# A nanobody on the helical face of HypA

The surface this nanobody covers lies mainly on two helices of its target and the loop that follows one of them. It offers a hydrophobic patch, an acidic edge and a stretch of accessible backbone. The target is the hydrogenase maturation factor HypA from Lolliginicoccus, possibly a single domain of the protein.

Target sequence: MHELAITESIVDAVCEHAAGRRVRSVQVEIGALCAVVPDAMHFCFDLATAGTIADGAALDLDIITARARCKACDREFVLVDMILLCDCGSADVDVITGREMCIKSMKVG

Starting nanobody: DVQLQESGGGLVQAGGSLRLSCAASGSTLTDHMTGWWRQAPGKEREFVARIGLKGKPYLADSVKGRFTISIDSAENTLALQMNRLKPEDTAVYYCFAFLDSMYWGQGTQVTVSS

Predicted complex (target, then binder):
Amino acid sequence: MHELAITESIVDAVCEHAAGRRVRSVQVEIGALCAVVPDAMHFCFDLATAGTIADGAALDLDIITARARCKACDREFVLVDMILLCDCGSADVDVITGREMCIKSMKVG
Amino acid sequence: DVQLQESGGGLVQAGGSLRLSCAASGSTLTDHMTGWWRQAPGKEREFVARIGLKGKPYLADSVKGRFTISIDSAENTLALQMNRLKPEDTAVYYCFAFLDSMYWGQGTQVTVSS
Repeated sequence: MHELAITESIVDAVCEHAAGRRVRSVQVEIGALCAVVPDAMHFCFDLATAGTIADGAALDLDIITARARCKACDREFVLVDMILLCDCGSADVDVITGREMCIKSMKVG
Repeated sequence: DVQLQESGGGLVQAGGSLRLSCAASGSTLTDHMTGWWRQAPGKEREFVARIGLKGKPYLADSVKGRFTISIDSAENTLALQMNRLKPEDTAVYYCFAFLDSMYWGQGTQVTVSS
């Protein structure tokens, strides 16, 4: 379900942006905190593009490492799990990366 | 475990209409991406129409304006209304449902004579 919903939204946006031109490839950034399975993303993308101007397009997934900044100690650190906790013991952190869900580029023509 | 059963196929003259139905059991169709593919003799399966998780229909260019896809939530059935049929629409029509796994029906034959 998660991957299907994401890929449907991506394909809607891709087809709208292509303005009638055939889409050959799509580069997508997905943050690690979105917890997608890449093989499931590719399968859902193939299914969701069938019969559209993006049919047969290659999907290039960039999984973006999750990073946060602690407001208490100002350290930047990688989020390995879904746990938003600094080594200093503070849970007052800002997520810098890892929640991306965007089309970085697409090739048409 | 989803089971899909198509019905409504048959022989029809060019310009005529048919309504295909796909009854689902074991799960609710509106929780899935669901739709139709078709396969003509000697050809690969070809996309016809789908309804995604948001309820938005997508139709192949070759059938836009002639075919309509819909779900009857009360009956848990998917329908394909096919109008202005052409000999090129002759195929076995398969319904599908997908969420985590892909499920197919057994197919129903549509034959359009000139």

We number residues sequentially along each chain, not by an antibody scheme. Every structure and binding effect here is computed, and however plausible, none has been measured.

At the start, the binder's Met33, Phe98 and Met102 cover the target's hydrophobic patch around Leu4, Phe43, Cys44 and Leu47. In CDR2, Leu53 rests on the target's Leu4 and Ala5, with its backbone hydrogen-bonded to Glu8, while Lys54 and Tyr58 hydrogen-bond to the target's Ser9 and Asp12, respectively. The binder's Arg50 bonds to the backbone of the target's Ala48 and Ala50, and the framework residues Trp37 and Phe47 also lie against Ala50.

Each step makes replacements in the binder and compares the result with the reference, the best design up to that point.

## Y58D and F98Y

With Y58D and F98Y, the nanobody is predicted to bind more tightly. In CDR3, Tyr98 covers the same target residues as the phenylalanine: Leu4, Phe43, Cys44 and Leu47. The binder's Met102 now reaches Phe43 as well. In CDR2, Asp58 gives up the tyrosine's hydrogen bond to the target's Asp12 and only grazes Thr52. Fuller coverage of the patch may outweigh that loss, but we cannot credit either replacement alone. Both enter the reference.

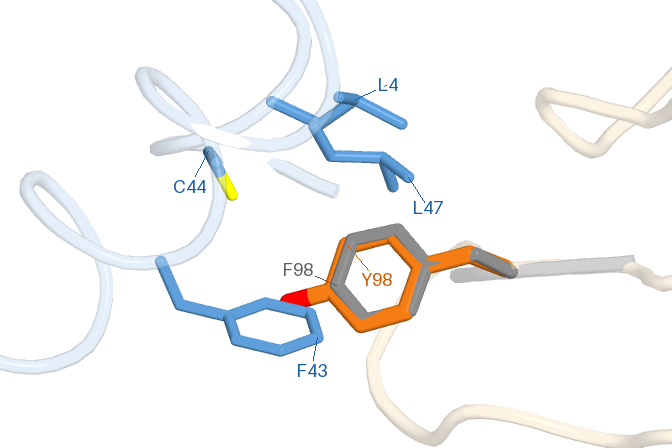
F98Y beside the target's Leu4, Phe43, Cys44 and Leu47, with the old side chain gray, the new one orange and target residues blue. Only one of the repeated predictions is pictured each time, with dashes for its possible hydrogen bonds; the description keeps to bonds found in a majority of the models.

## R50F and D100T

R50F with D100T is predicted to weaken binding sharply. In the reference, Arg50 hydrogen-bonds to the backbone of the target's Leu47, Ala48 and Ala50, and Asp100 in CDR3 bonds to the backbone of the target's Met1. The variant has no reliable placement, so we can only reason from what is removed. Carbonyls at the end of a helix welcome a positive hydrogen-bond donor, which a phenyl ring cannot supply.

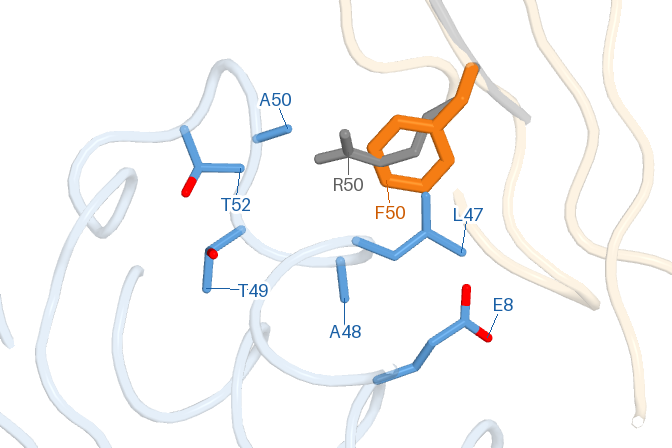
R50F overlaid on the earlier pose, near the target's Glu8, Leu47 to Ala50, and Thr52.

## R50D and L99S

The pair R50D and L99S makes a far poorer predicted binder, and its position on the target is uncertain. Aspartate is short and negative, so it would likely repel the backbone oxygens that arginine serves. In CDR3, Leu99 lies against the target's Met1 and shares a backbone hydrogen bond with it. Serine could keep that bond but offers little hydrophobic surface.

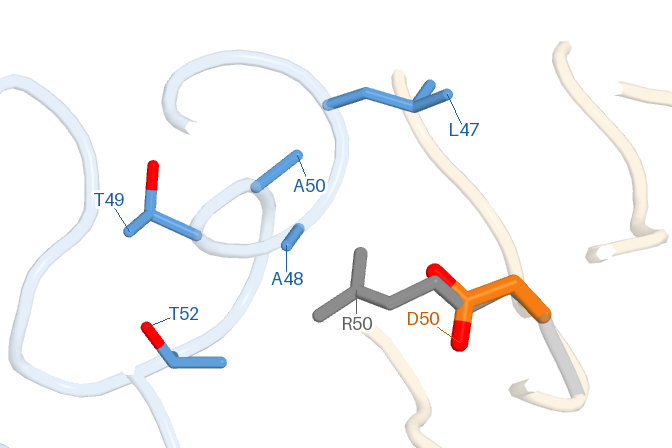
R50D superposed on the earlier pose, with the target's Leu47 to Ala50 and Thr52.

## L53Y and L99M

Together, L53Y and L99M are predicted to destabilize the complex severely. The reference's Leu53 fits against Leu4, Ala5 and Glu8 on the target's first helix, where a broad ring may sit less comfortably. Methionine at 99 keeps the hydrophobic character of the leucine beside the target's Met1. With no trustworthy model of the complex, the cause stays open.

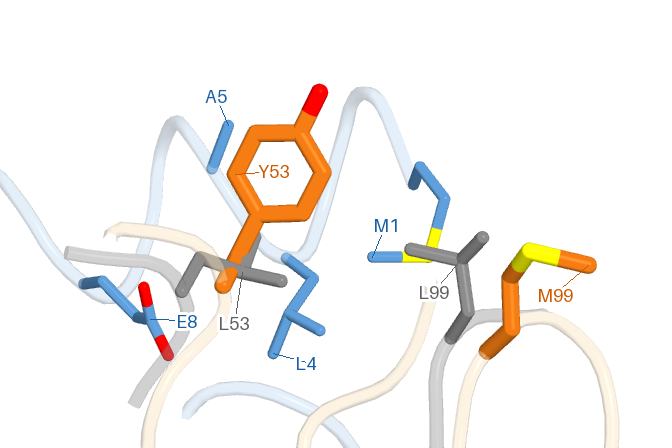
L53Y and L99M with the target's Met1, Leu4, Ala5 and Glu8.

## K54S and D100L

After K54S and D100L, the design is predicted to bind much more weakly, and no dependable pose emerges. Lys54 forms a salt bridge with the target's Asp12 in the reference, and serine has neither the charge nor the reach for it. Leucine's side chain cannot reproduce Asp100's hydrogen bond to the target's Met1 backbone. Either loss could matter.

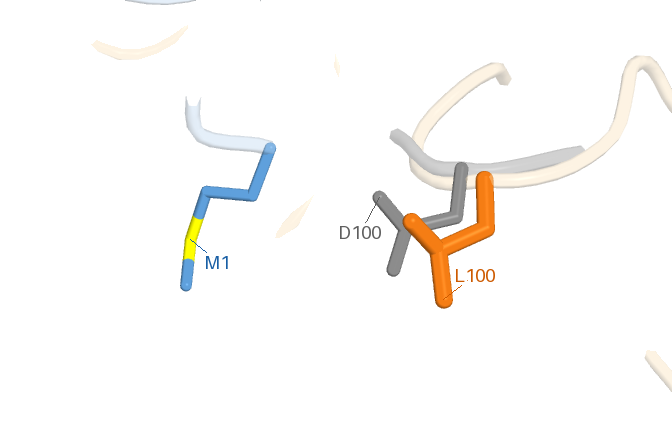
D100L next to the target's Met1.

## L99F

L99F on its own is predicted to strengthen binding. Yet the leucine's packing and backbone bond with the target's Met1 disappear, and Phe99 merely brushes the target's Leu4. The contacts do not explain the gain. Because this is a single replacement, we can still assign it to Phe99, which joins the reference.

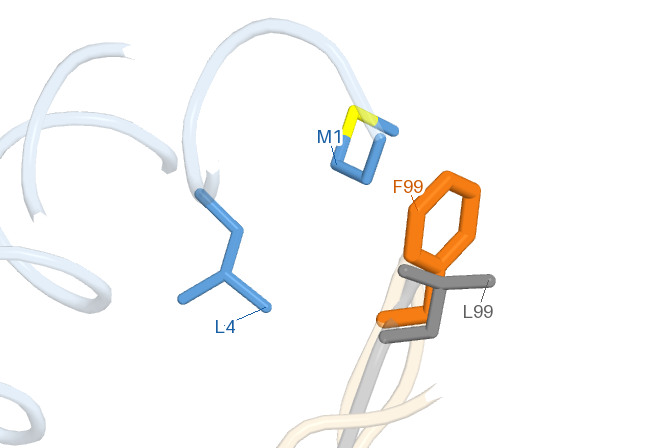
L99F alongside the target's Met1 and Leu4.

## Y98H and F99L

Combining Y98H and F99L gives a much poorer predicted binder, with no convincing placement. F99L undoes the previous step, so this is effectively the earlier reference with histidine at 98. That earlier design docks with Leu99, which points toward His98. Its smaller, more polar ring is probably a weak substitute for tyrosine on the target's Leu4, Phe43, Cys44 and Leu47.

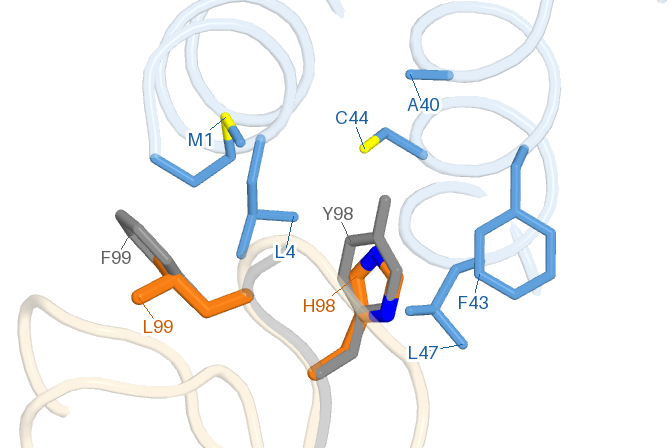
Y98H and F99L laid over the earlier pose, with the target's Met1, Leu4, Ala40, Phe43, Cys44 and Leu47.

## G52S and Y98S

G52S plus Y98S is predicted to weaken binding greatly. Gly52 in CDR2 makes only glancing contact with the target's Glu8, whereas Tyr98 spans the hydrophobic patch. The variant cannot be placed with confidence, but serine at 98 would presumably leave much of that patch bare. The effect of Ser52 is not separable.

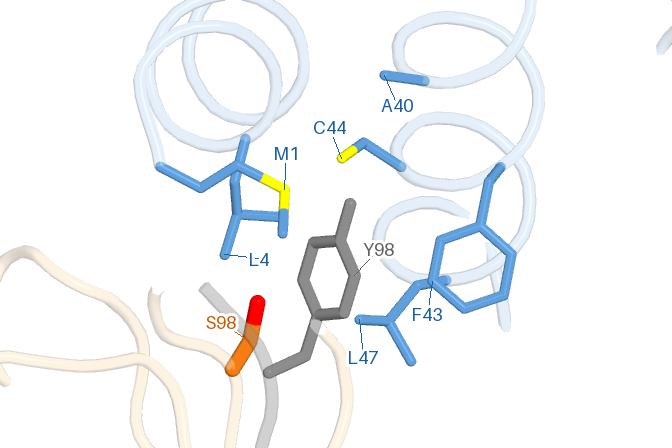
Y98S with the target's Met1, Leu4, Ala40, Phe43, Cys44 and Leu47.

## R50V and L53N

The nanobody carrying R50V and L53N is predicted to bind far more weakly, and its pose is unresolved. Valine has no side-chain donor to replace Arg50's bonds to the target backbone. Asparagine puts a polar amide where Leu53 meets the target's nonpolar Leu4 and Ala5. Both look like chemical mismatches.

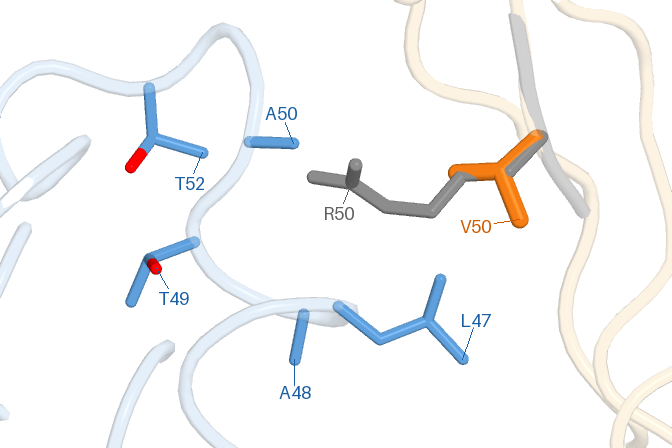
R50V placed on the earlier pose, beside the target's Leu47 to Ala50 and Thr52.

## R50K and G52N

R50K and G52N are predicted to stabilize the complex. Like arginine, Lys50 hydrogen-bonds to the backbone of the target's Leu47, Ala48 and Ala50 and lies against Ala48. This suggests that the site needs a long, positive donor, and that either residue can serve. Asn52 makes real contact with the target's Glu8, which glycine hardly reaches.

Other contacts shift too. The binder's Asp58 settles onto the target's Gly51 and Thr52, and framework Asp61 forms a salt bridge with the target's Arg22, while Trp37 leaves the target's Ala50. The gain belongs to the pair, and both carry forward.

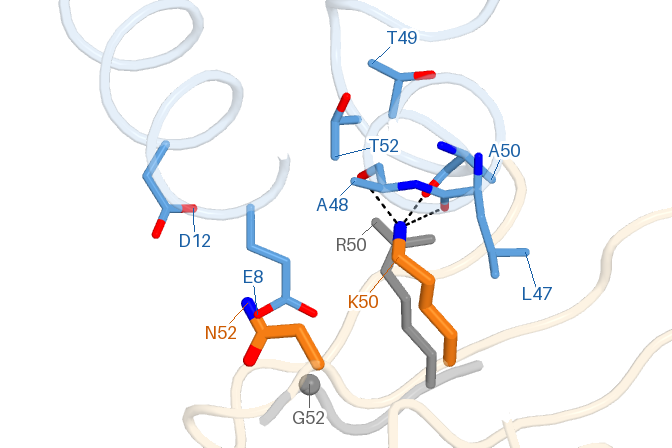
R50K and G52N with the target's Glu8, Asp12, Leu47 to Ala50, and Thr52.

## Y98W

Y98W alone yields a poorer predicted binder. Tryptophan touches the same target residues as tyrosine, namely Leu4, Phe43, Cys44 and Leu47, so the contacts offer no explanation. Perhaps the double ring fits less well. Extra aromatic bulk brings no predicted benefit here.

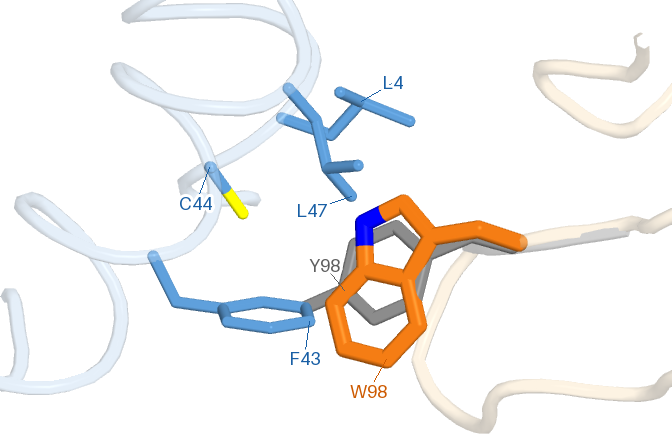
Y98W against the target's Leu4, Phe43, Cys44 and Leu47.

## K50Y and Y98V

K50Y with Y98V is predicted to destabilize the complex drastically, leaving no credible pose. Tyrosine can donate a hydrogen bond, but it lacks the charge and flexibility that Lys50 brings to the target backbone around Ala48. Valine is hydrophobic, but probably too short to cover the patch as Tyr98 does. Both sites are disturbed at once.

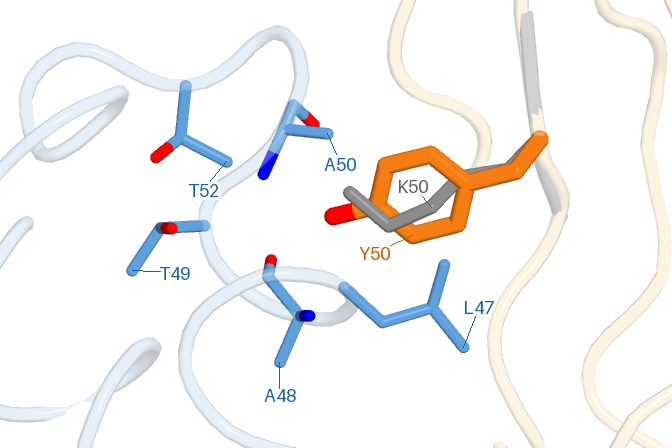
K50Y overlaid on the earlier pose, with the target's Leu47 to Ala50 and Thr52.

## L53Y and K56R

With L53Y and K56R, the design is predicted to bind more weakly. In CDR2, Arg56 gains a salt bridge to the target's Asp12, which the lysine only skims. Tyr53, however, retains just its packing on the target's Glu8, losing leucine's contacts with Leu4 and Ala5 and the backbone bond to Glu8. The binder's Phe99, which in the current reference rests on the target's His2 and bonds to it through the backbone, moves to Met1.

The new salt bridge apparently does not repay these losses. Both designs with Tyr53 fare worse, though neither isolates it.

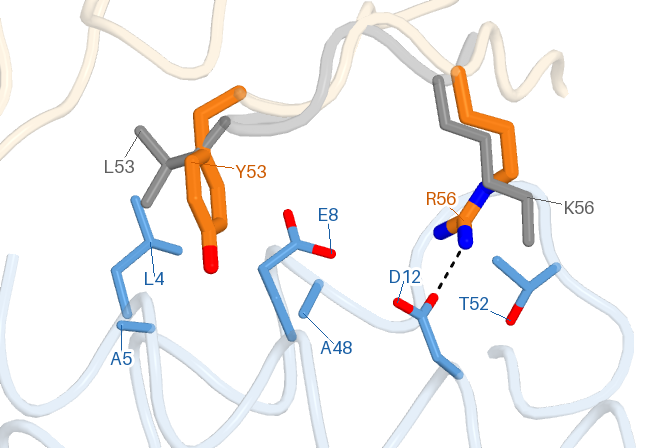
L53Y and K56R near the target's Leu4, Ala5, Glu8, Asp12, Ala48 and Thr52.

## Y98L and F99L

Y98L and F99L together are predicted to weaken binding. Leu98 keeps the target's Leu4 and Phe43 but misses Cys44 and Leu47, although the binder's Trp37 picks up Leu47. Leu99 loses the hold on the target's His2 and scarcely meets Leu4. Hydrophobicity alone seems insufficient, and the rings may supply the necessary breadth.

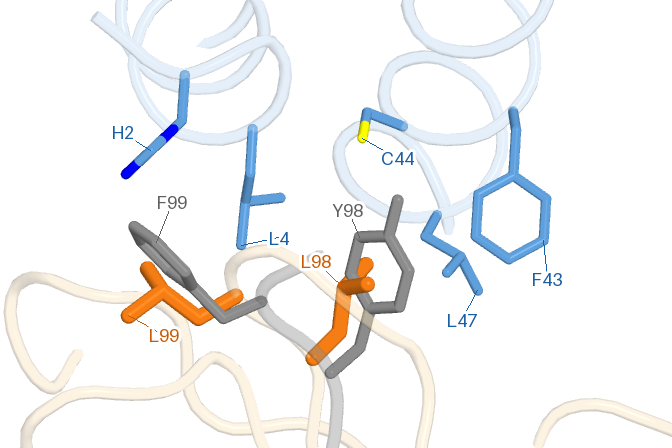
Y98L and F99L with the target's His2, Leu4, Phe43, Cys44 and Leu47.

## Y98R and F99H

The combination of Y98R and F99H is a poorer predicted binder. Arginine's long chain still lies on the target's Leu4, Phe43 and Leu47, but not Cys44, and the binder's Met102 loses Leu47. His99 trades the target's His2 for packing and a backbone bond with Met1, which the binder's Asp100 also engages. These gains at the target's N-terminus seem not to offset a thinner, charged covering of the patch.

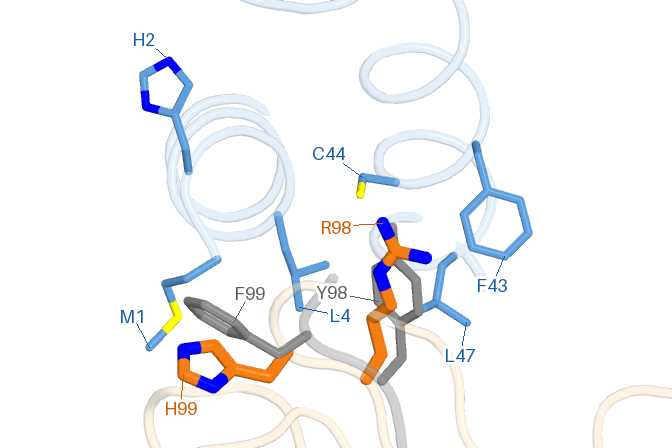
Y98R and F99H beside the target's Met1, His2, Leu4, Phe43, Cys44 and Leu47.

## N52T and Y98R

N52T with Y98R is predicted to bind more weakly. Thr52 preserves asparagine's contact with the target's Glu8. Arg98 again misses the target's Cys44, Met102 again leaves Leu47, and Phe99 loses its backbone bond to His2. The losses repeated across both Arg98 designs make arginine the likelier cause, though threonine may contribute.

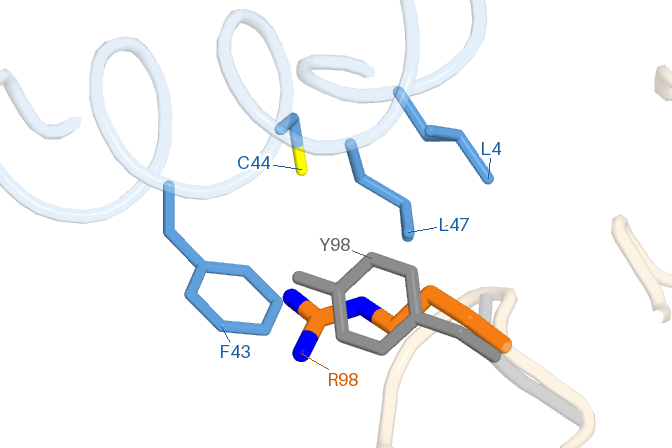
Y98R with the target's Leu4, Phe43, Cys44 and Leu47.

## What this target wants

The best design overall carries R50K, G52N, Y58D, F98Y and L99F. It is predicted to bind far more tightly than the starting nanobody, and its interface is modelled with confidence.

Final nanobody: DVQLQESGGGLVQAGGSLRLSCAASGSTLTDHMTGWWRQAPGKEREFVAKINLKGKPDLADSVKGRFTISIDSAENTLALQMNRLKPEDTAVYYCFAYFDSMYWGQGTQVTVSS

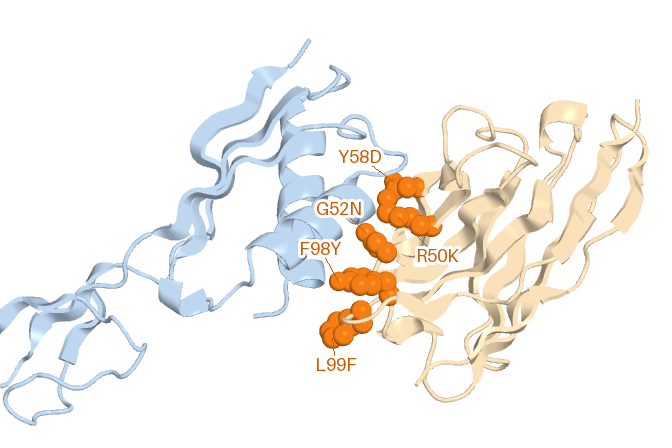
The whole final complex, with HypA pale blue, the nanobody pale orange and the side chains that differ from the start as orange spheres.

The predictions favor an aromatic ring at binder position 98, tyrosine in the best design, spanning the target's Leu4, Phe43, Cys44 and Leu47 with help from Met33 and Met102. Next door at 99, they prefer phenylalanine to leucine. At 50, they favor lysine or arginine, whose long, positive side chains can bond to the backbone of the target's Leu47, Ala48 and Ala50.

Along the target's first helix, the favored arrangement has the binder's Leu53 on Leu4 and Ala5, Asn52 against Glu8, and Lys54 paired with Asp12. At the rim, the binder's Phe47 and Asp58 cover the target loop from Ala50 to Thr52, and Asp61 pairs with the target's Arg22.

The predictions discourage neutral or acidic residues at 50, tyrosine or asparagine at 53, and small, charged or nonaromatic residues at 98, along with histidine and tryptophan there. Most of these come from paired replacements, so the evidence is firmest where a single change isolates it: tyrosine over tryptophan at 98, and phenylalanine over leucine at 99.